Designing a minibinder for a UspA domain

A lone histidine sits in a helix at the binding site of this target, a UspA domain-containing protein from Chlorellaceae. The rest of the site is made of helical residues, a largely hydrophobic strand and loops that carry aspartates. All structures and binding effects described here come from computation, and none has been measured.

Target sequence: MGSSETAFAHVVLAILDTSKGFTSASLQAVQAAAKLTVLFVDDASVEGSQLDSKVGKVKSELEGKALPEVAFAEETVPYGDGKTSVALGEVAEAVDADVLVLSSAEVHAHRLDANLLAEFVPCAVLILP

Starting binder, 78 residues: SPVSAEVYVNENGNLVIELDGYVLTLVGIDPEKARIVFVDGDDITVYSFPPFDYDELTIDEDDVVIIINIERWRRRRR

Predicted starting complex, target first:
């Protein structure tokens, strides 16, 4: 389909746990995007700014990829009791995301709840290995 | 269903999702590892390849899940 009405115009890739790294499957899924926002989702109970380090790590992983314009953002949310999933819905709406991309590891670790994501996220949610 | 949605594998082996006139072709995703979930209020529809006949839910680390809330999708596309 050669239509300009693709659902991937603005993709937000949300990263909750940077210690586990960045799945390459997520990068392949976002190549059709016109804009990519890499969103770090930090636990409000944890202090300290490590944004430059996290951005540097992600930029290193993106080096050499055919990607669209990339923006970086950071959001601090209370973790626990499904609050992270609800907050992602609020962020996706605020940044006008068309697709929210998440690692399946976050769902398997119960940091994100698929039912709450479905209820509150106003765009497509793509959960990748 | 009030949703105009189709999910299929095209001639190139790619998973395609058509929803309300929009077409999403998912390149590089193995359709046999994909679960597409449409949520419309209390109604949940799941597509899988091979189709849904599994009594047990097997969610491997390789699985891809795409979730679309129809009511919210339509609100943002208007």
């Amino acid at each position: 389909m050669g239509s300009s009405e693709t659902a991937f115009a603005h993709v937000v890739l949300a990263i909750l746990d940077t210690s586990k790294g960045f799945t390459s499957a997520s990068l392949q899924a976002v190549q059709a995007a016109a804009k990519l926002t890499v969103l770090f989702v930090d636990d409000a109970s944890v202090e300290g700014s490590q944004l430059d380090s996290k951005v540097g790590k992600v930029k290193s992983e993106l080096e050499g990829k055919a990607l669209p314009e990339v923006a970086f953002a950071e959001e601090t949310v209370p973790y626990g009791d499904g609050k992270t999933s609800v907050a992602l819905g609020e962020v996706a709406e605020a940044v006008d995301a068309d697709v929210l991309v998440l690692s399946s590891a976050e769902v398997h670790a119960h940091r994100l709840d698929a039912n709450l994501l479905a209820e509150f996220v106003p765009c497509a949610v793509l959960i990748l290995p | 269903s009030p949703v105009s949605a189709e999910v299929y594998v095209n001639e190139n082996g790619n998973l395609v999702i058509e929803l309300d006139g929009y077409v999403l072709t998912l390149v590089g995703i193995d359709p046999e590892k994909a679960r597409i979930v449409f949520v419309d209020g209390d109604d949940i529809t799941v597509y899988s390849f091979p189709p849904f006949d599994y009594d047990e839910l097997t969610i491997d680390e390789d699985d891809v899940v795409i979730i679309i809330n129809i009511e919210r999708w339509r609100r943002r596309r208007r």

Initially, the binder's sixth strand pairs with the target's strand, through backbone hydrogen bonds from V65 to target I127 and from I67 to target V125. Arginines in the binder's helix reach target D96 and D98. Every mutation below is in the binder, and each variant is compared with the baseline, the best design so far.

What does L24->I + R72->Y do to the starting design? Prediction: the variant scores above it and becomes the baseline. In the third strand, I24 packs against target F8, where leucine had no steady contact. In the helix, Y72 keeps arginine's hydrogen bond to the target's E119 backbone and shifts its packing from F120 and P122 to V121 and P122. A ring plausibly suits this nonpolar patch, though either mutation could be responsible.

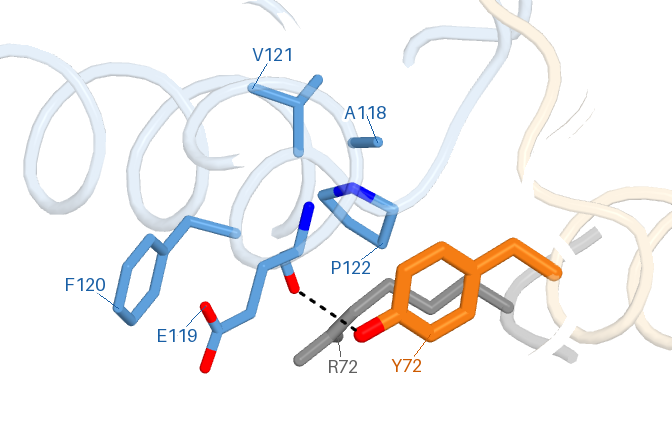
R72->Y beside target residues A118 to P122, with the old side chain gray, the new one orange and the target blue. In every panel, a dashed line is a polar contact in that particular model; the text follows the consensus of the predictions, so the two can differ.

How does D60->S + I66->V + I67->F fare? Prediction: it scores far below the baseline, and no reliable complex emerges. Loop residue D60 only grazed the target, but in the pairing strand I66 packed against target L126, and I67 against A114, A118 and V125. Shrinking one side chain and enlarging its neighbor may spoil that fit.

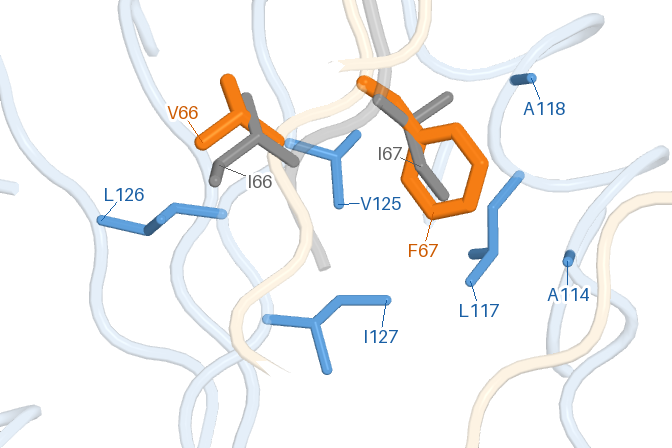
I67->F and I66->V near target A114, A118, V125 and L126.

What follows from E61->D + V65->I? Prediction: the modelled interface deteriorates. The shorter loop residue D61 retains the backbone hydrogen bond to target S104 and forms one to H108, but gives up packing on A105 and H108. I65 holds target I127 as valine did, while binder I67 loses target A114. The lost packing may outweigh the new bond.

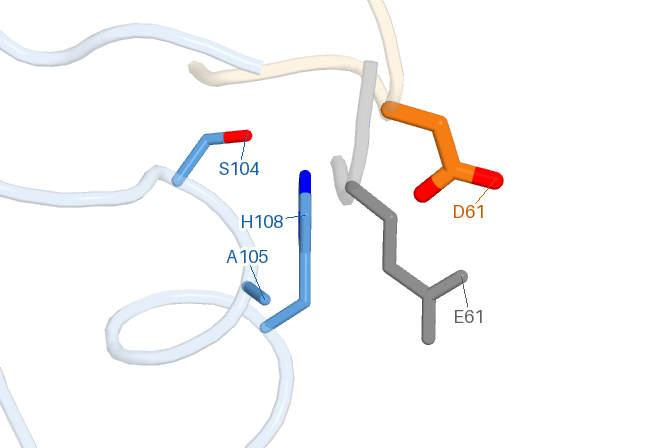
E61->D with target S104, A105 and H108.

Does I24->N + R77->M change anything? Prediction: it scores about level, and the baseline stays. Polar N24 leaves target F8 and merely brushes E5. In the helix, R77 only grazed target A7, and methionine finds no steady partner. The contact between binder 24 and target F8 therefore seems dispensable.

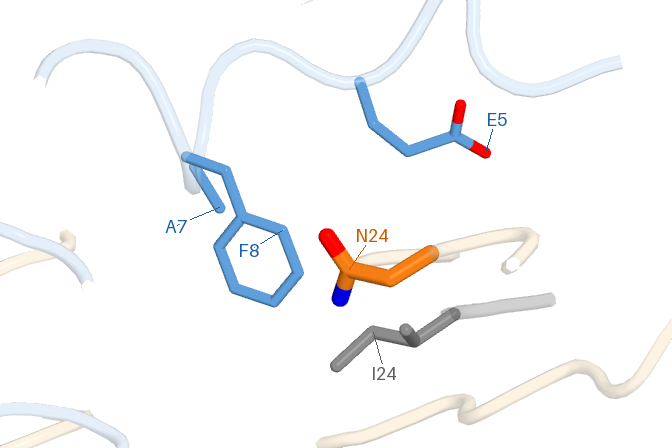
I24->N with target E5, A7 and F8.

What about V65->W + R76->Y? Prediction: the pair is expected to destabilize the complex. W65 keeps valine's contacts with target I127. Helix residue R76 formed salt bridges with target D96 and D98, bonded to the A97 backbone and packed on C123, whereas tyrosine only packs on P122. Removing a positive charge from this acidic loop is the likely cost.

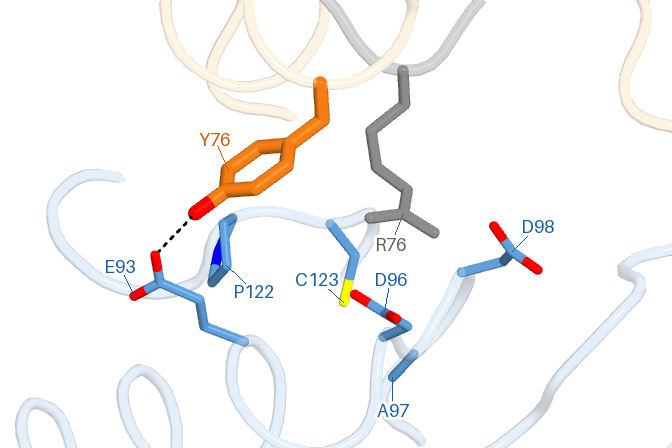
R76->Y with target D96, A97, D98, P122 and C123.

Where does V64->F + V65->F land? Prediction: it comes out behind. F64 adds target L126 to valine's contacts with L128 and P129, and F65 still pairs with I127. However, binder Y72 loses its bond to the target's E119 backbone, so bulk in the strand may disturb the fit farther along.

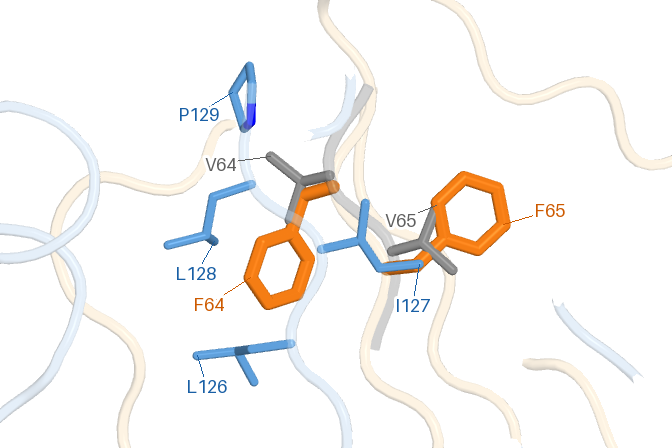
V64->F and V65->F along target L126 to P129.

How does Y22->V + L57->I + D63->K compare? Prediction: the modelled interface improves, and all three mutations enter the baseline. Loop residue I57 packs on target N115 as well as A114, which leucine already touched. K63, also in a loop, trades aspartate's backbone bond to target S104 for glancing contact with I127 to P129. Strand position 22 goes from grazing the target to no steady contact. Binder V65 and I67 also lose some packing, so the contacts do not clearly explain the gain.

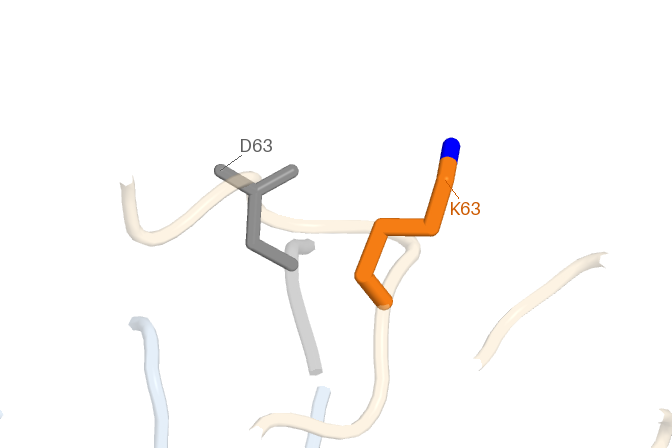
D63->K, with no target residue near enough to be drawn.

What is the effect of V65->M + I67->F? Prediction: it is expected to destabilize the complex severely. The strand's backbone bonds survive, and M65 adds packing on target I127. F67, however, leaves target A118, where isoleucine rested, for A114, V125 and I127. The ring may fit poorly between the target's helix and strand despite touching more of them.

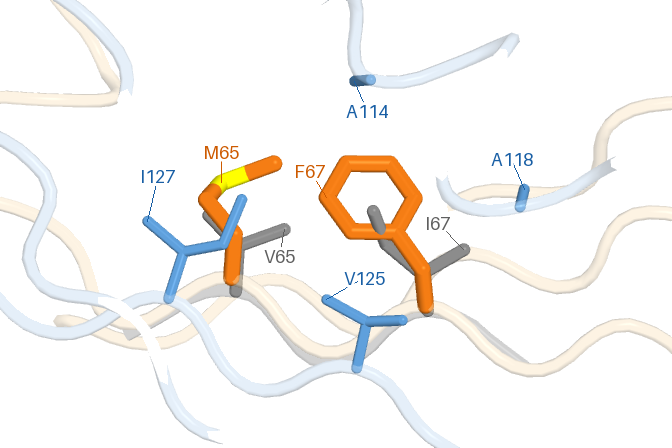
I67->F and V65->M with target A114, A118, V125 and I127.

How do the loops respond to I29->V + I59->M + D62->F? Prediction: the variant falls far behind, without a trustworthy binding mode. I29 packed on target M1, and D62 grazed P129. I59 had the largest role, packing against target V107, A114 and I127 while its backbone bonded to H108. That hollow may prefer a branched side chain to a long, flexible one.

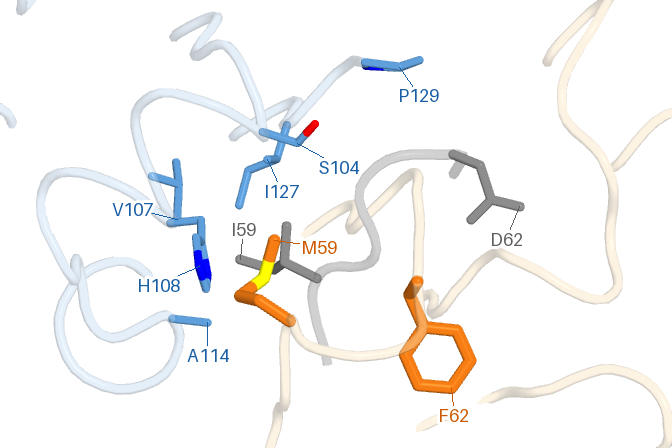
I59->M and D62->F with target V107, H108, A114, I127 and P129.

What happens with V39->I + I68->V? Prediction: it scores far below the baseline. In the fourth strand, I39 packs on target A118 as valine did, and in the sixth, position 68 still only brushes A124. The contacts do not account for so large a drop.

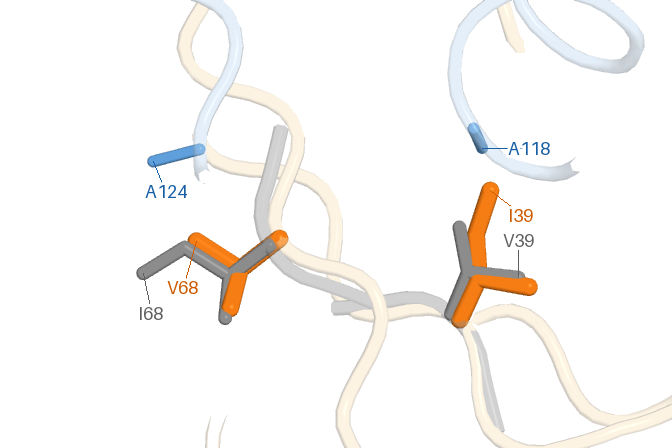
V39->I and I68->V with target A118 and A124.

And I67->F + R76->Y? Prediction: the modelled interface deteriorates sharply, leaving no dependable arrangement. The variant replaces both the isoleucine resting on target A118 and the arginine bridging D96 and D98. Every variant containing F67 has fallen far behind, which implicates the ring, although it is never tested alone.

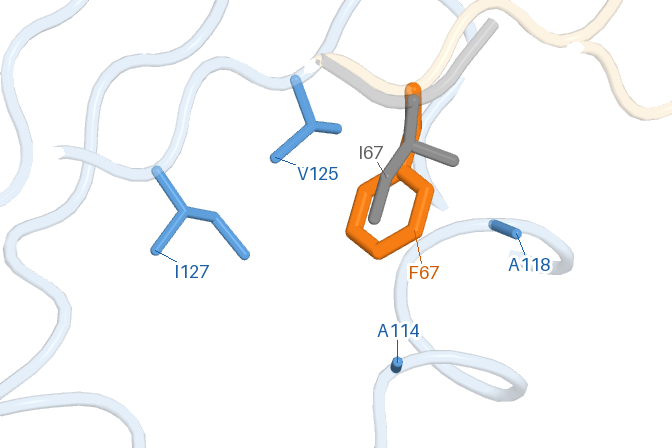
I67->F with target A114, A118, V125 and I127.

What comes of V23->H + V39->M + I59->Q? Prediction: it comes out far behind, and its placement on the target is uncertain. Strand residue V23 had no steady contact, and V39 rested on target A118. Glutamine at 59 would bring a polar amide among target V107, A114 and I127, a plausible mismatch, though the longer M39 may also contribute.

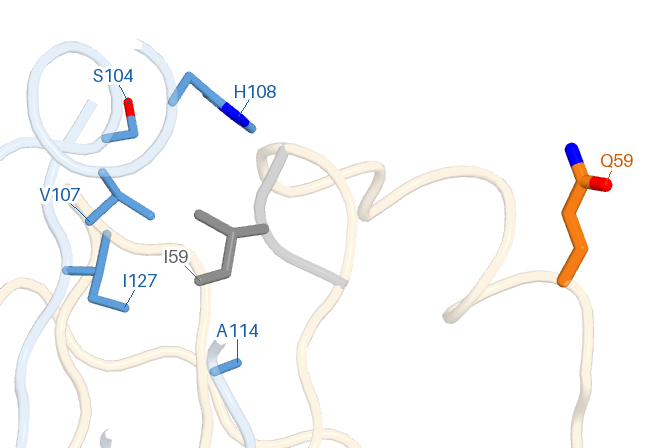
I59->Q, laid onto the earlier design's pose, with target S104, V107, H108, A114 and I127.

How does I57->V + N69->R perform? Prediction: it scores below the baseline. The smaller V57 keeps target A114 but loses N115. In the sixth strand, R69 preserves asparagine's hydrogen bond to the target's A118 backbone, yet binder V39 no longer packs on that alanine. Looser packing on the target's helix may be the reason.

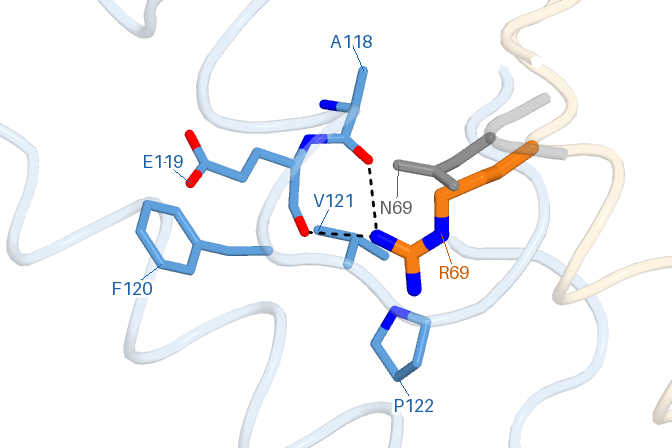
N69->R with target A118 to P122.

What does V23->I + N69->D bring? Prediction: it is expected to destabilize the complex. I23 gains only glancing contact with target S4 and E5. D69 loses the hydrogen bond to target A118, probably because a carboxylate, unlike an amide, cannot donate to a backbone carbonyl.

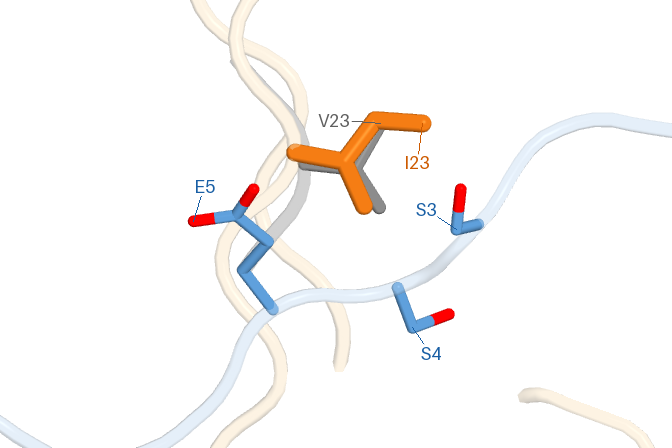
V23->I with target S3, S4 and E5.

Where does V23->T + Y72->D stand? Prediction: it comes out behind. T23 gains a backbone hydrogen bond to target S4. D72 still touches target P122, but loses tyrosine's packing on V121 and its bond to the E119 backbone. A short, charged side chain seems ill suited to covering this patch.

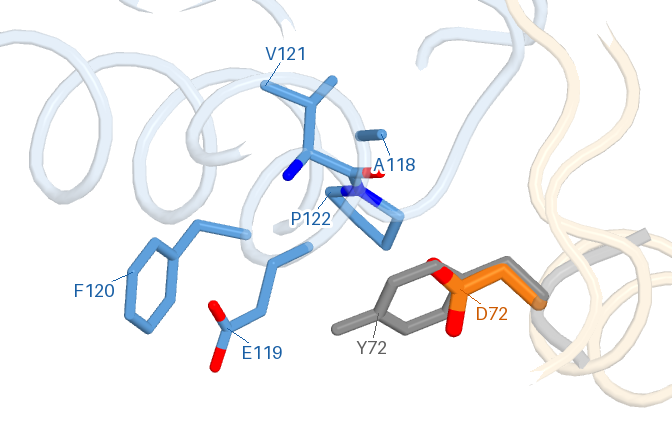
Y72->D with target A118 to P122.

What if the pair is V7->L + Y72->D? Prediction: the modelled interface deteriorates. Binder position 7, in the first strand, has no steady contact in either form, while D72 sheds the same contacts as before. Binder I66 also shifts from target L126 to F8. The repeated result points toward the aspartate.

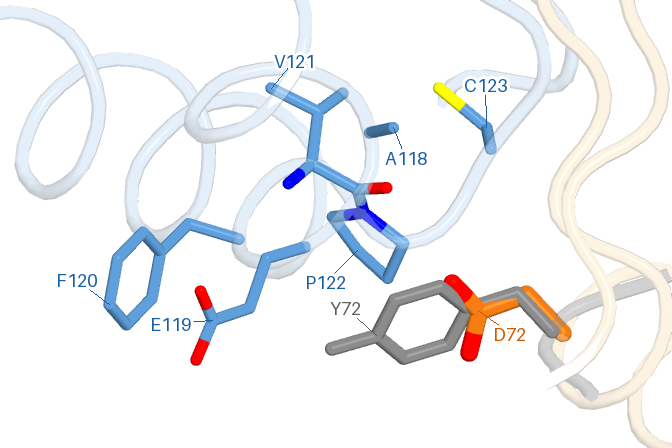
Y72->D with target A118 to C123.

How does V23->K + D62->E turn out? Prediction: it scores below the baseline. K23 just reaches target S4, and E62 grazes P129 as aspartate did. These faint contacts leave the decline unexplained.

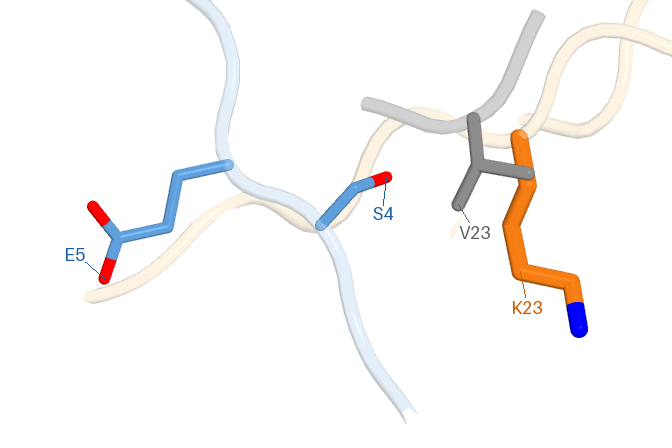
V23->K with target S4 and E5.

What results from I59->V + I66->L? Prediction: the pair is expected to stabilize the complex and becomes the baseline. V59 keeps target V107, I127 and the backbone bond to H108, and exchanges A114 for packing on S104 and H108. L66 reaches target F8 as well as L126. The compact valine may let the loop settle against the target's helix, but neither mutation can be credited alone.

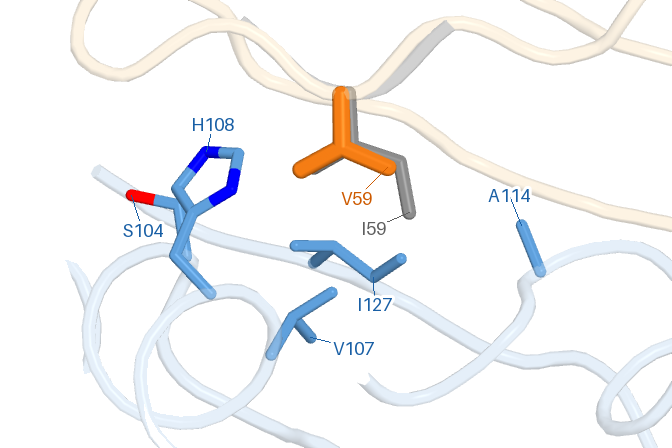
I59->V with target S104, V107, H108, A114 and I127.

What does V27->P + K63->G do? Prediction: it comes out ahead, and both mutations are kept. Loop residue P27 drops valine's faint contact with target M1, and G63 grazes I127 to P129 as lysine did. Nearby, binder E61 gains a backbone bond to target S104, while V39 loses target A118. Glycine's flexibility may help the loop adjust, though the contacts cannot establish that.

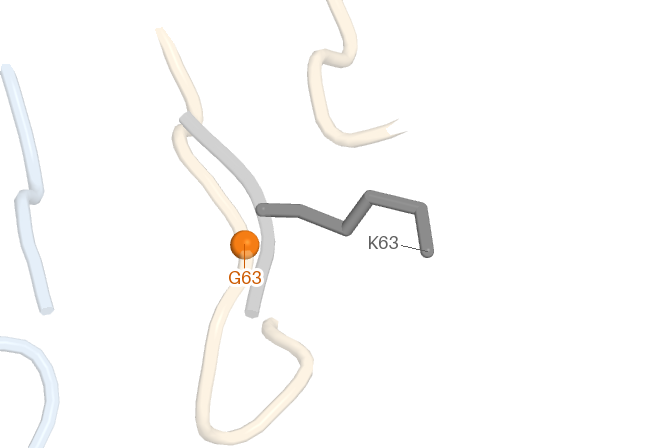
K63->G, with no target residue close enough to be drawn.

This variant is the best overall. It scores far above the start, and its interface is predicted with confidence. It carries Y22->V + L24->I + V27->P + L57->I + I59->V + D63->G + I66->L + R72->Y.

Final binder: SPVSAEVYVNENGNLVIELDGVVITLPGIDPEKARIVFVDGDDITVYSFPPFDYDEITVDEDGVVLIINIEYWRRRRR

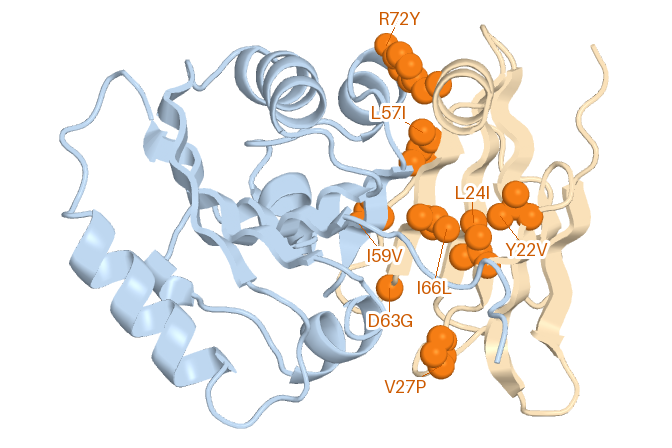
The whole final complex, with the target pale blue, the binder pale orange and side chains that differ from the start as orange spheres.

For this target, the predictions favor a binder strand whose positions 65 and 67 pair with target I127 and V125, lined with modest aliphatic side chains: V64, V65, L66 and I67. They favor branched hydrophobic residues at binder 57 and 59, and a loop whose backbone bonds to target S104 and H108. At the strand's other end, they favor N69 as a donor to the target's A118 backbone, Y72 over target V121 and P122, and a positive R76 against target D96 and D98.

Since mutations always come in groups, the cautions are inferences. The predictions argue against aromatic bulk at binder 64, 65 and especially 67, long or polar side chains at 59, enlarging V39, aspartate at 69 or 72, and removing the charge at 76.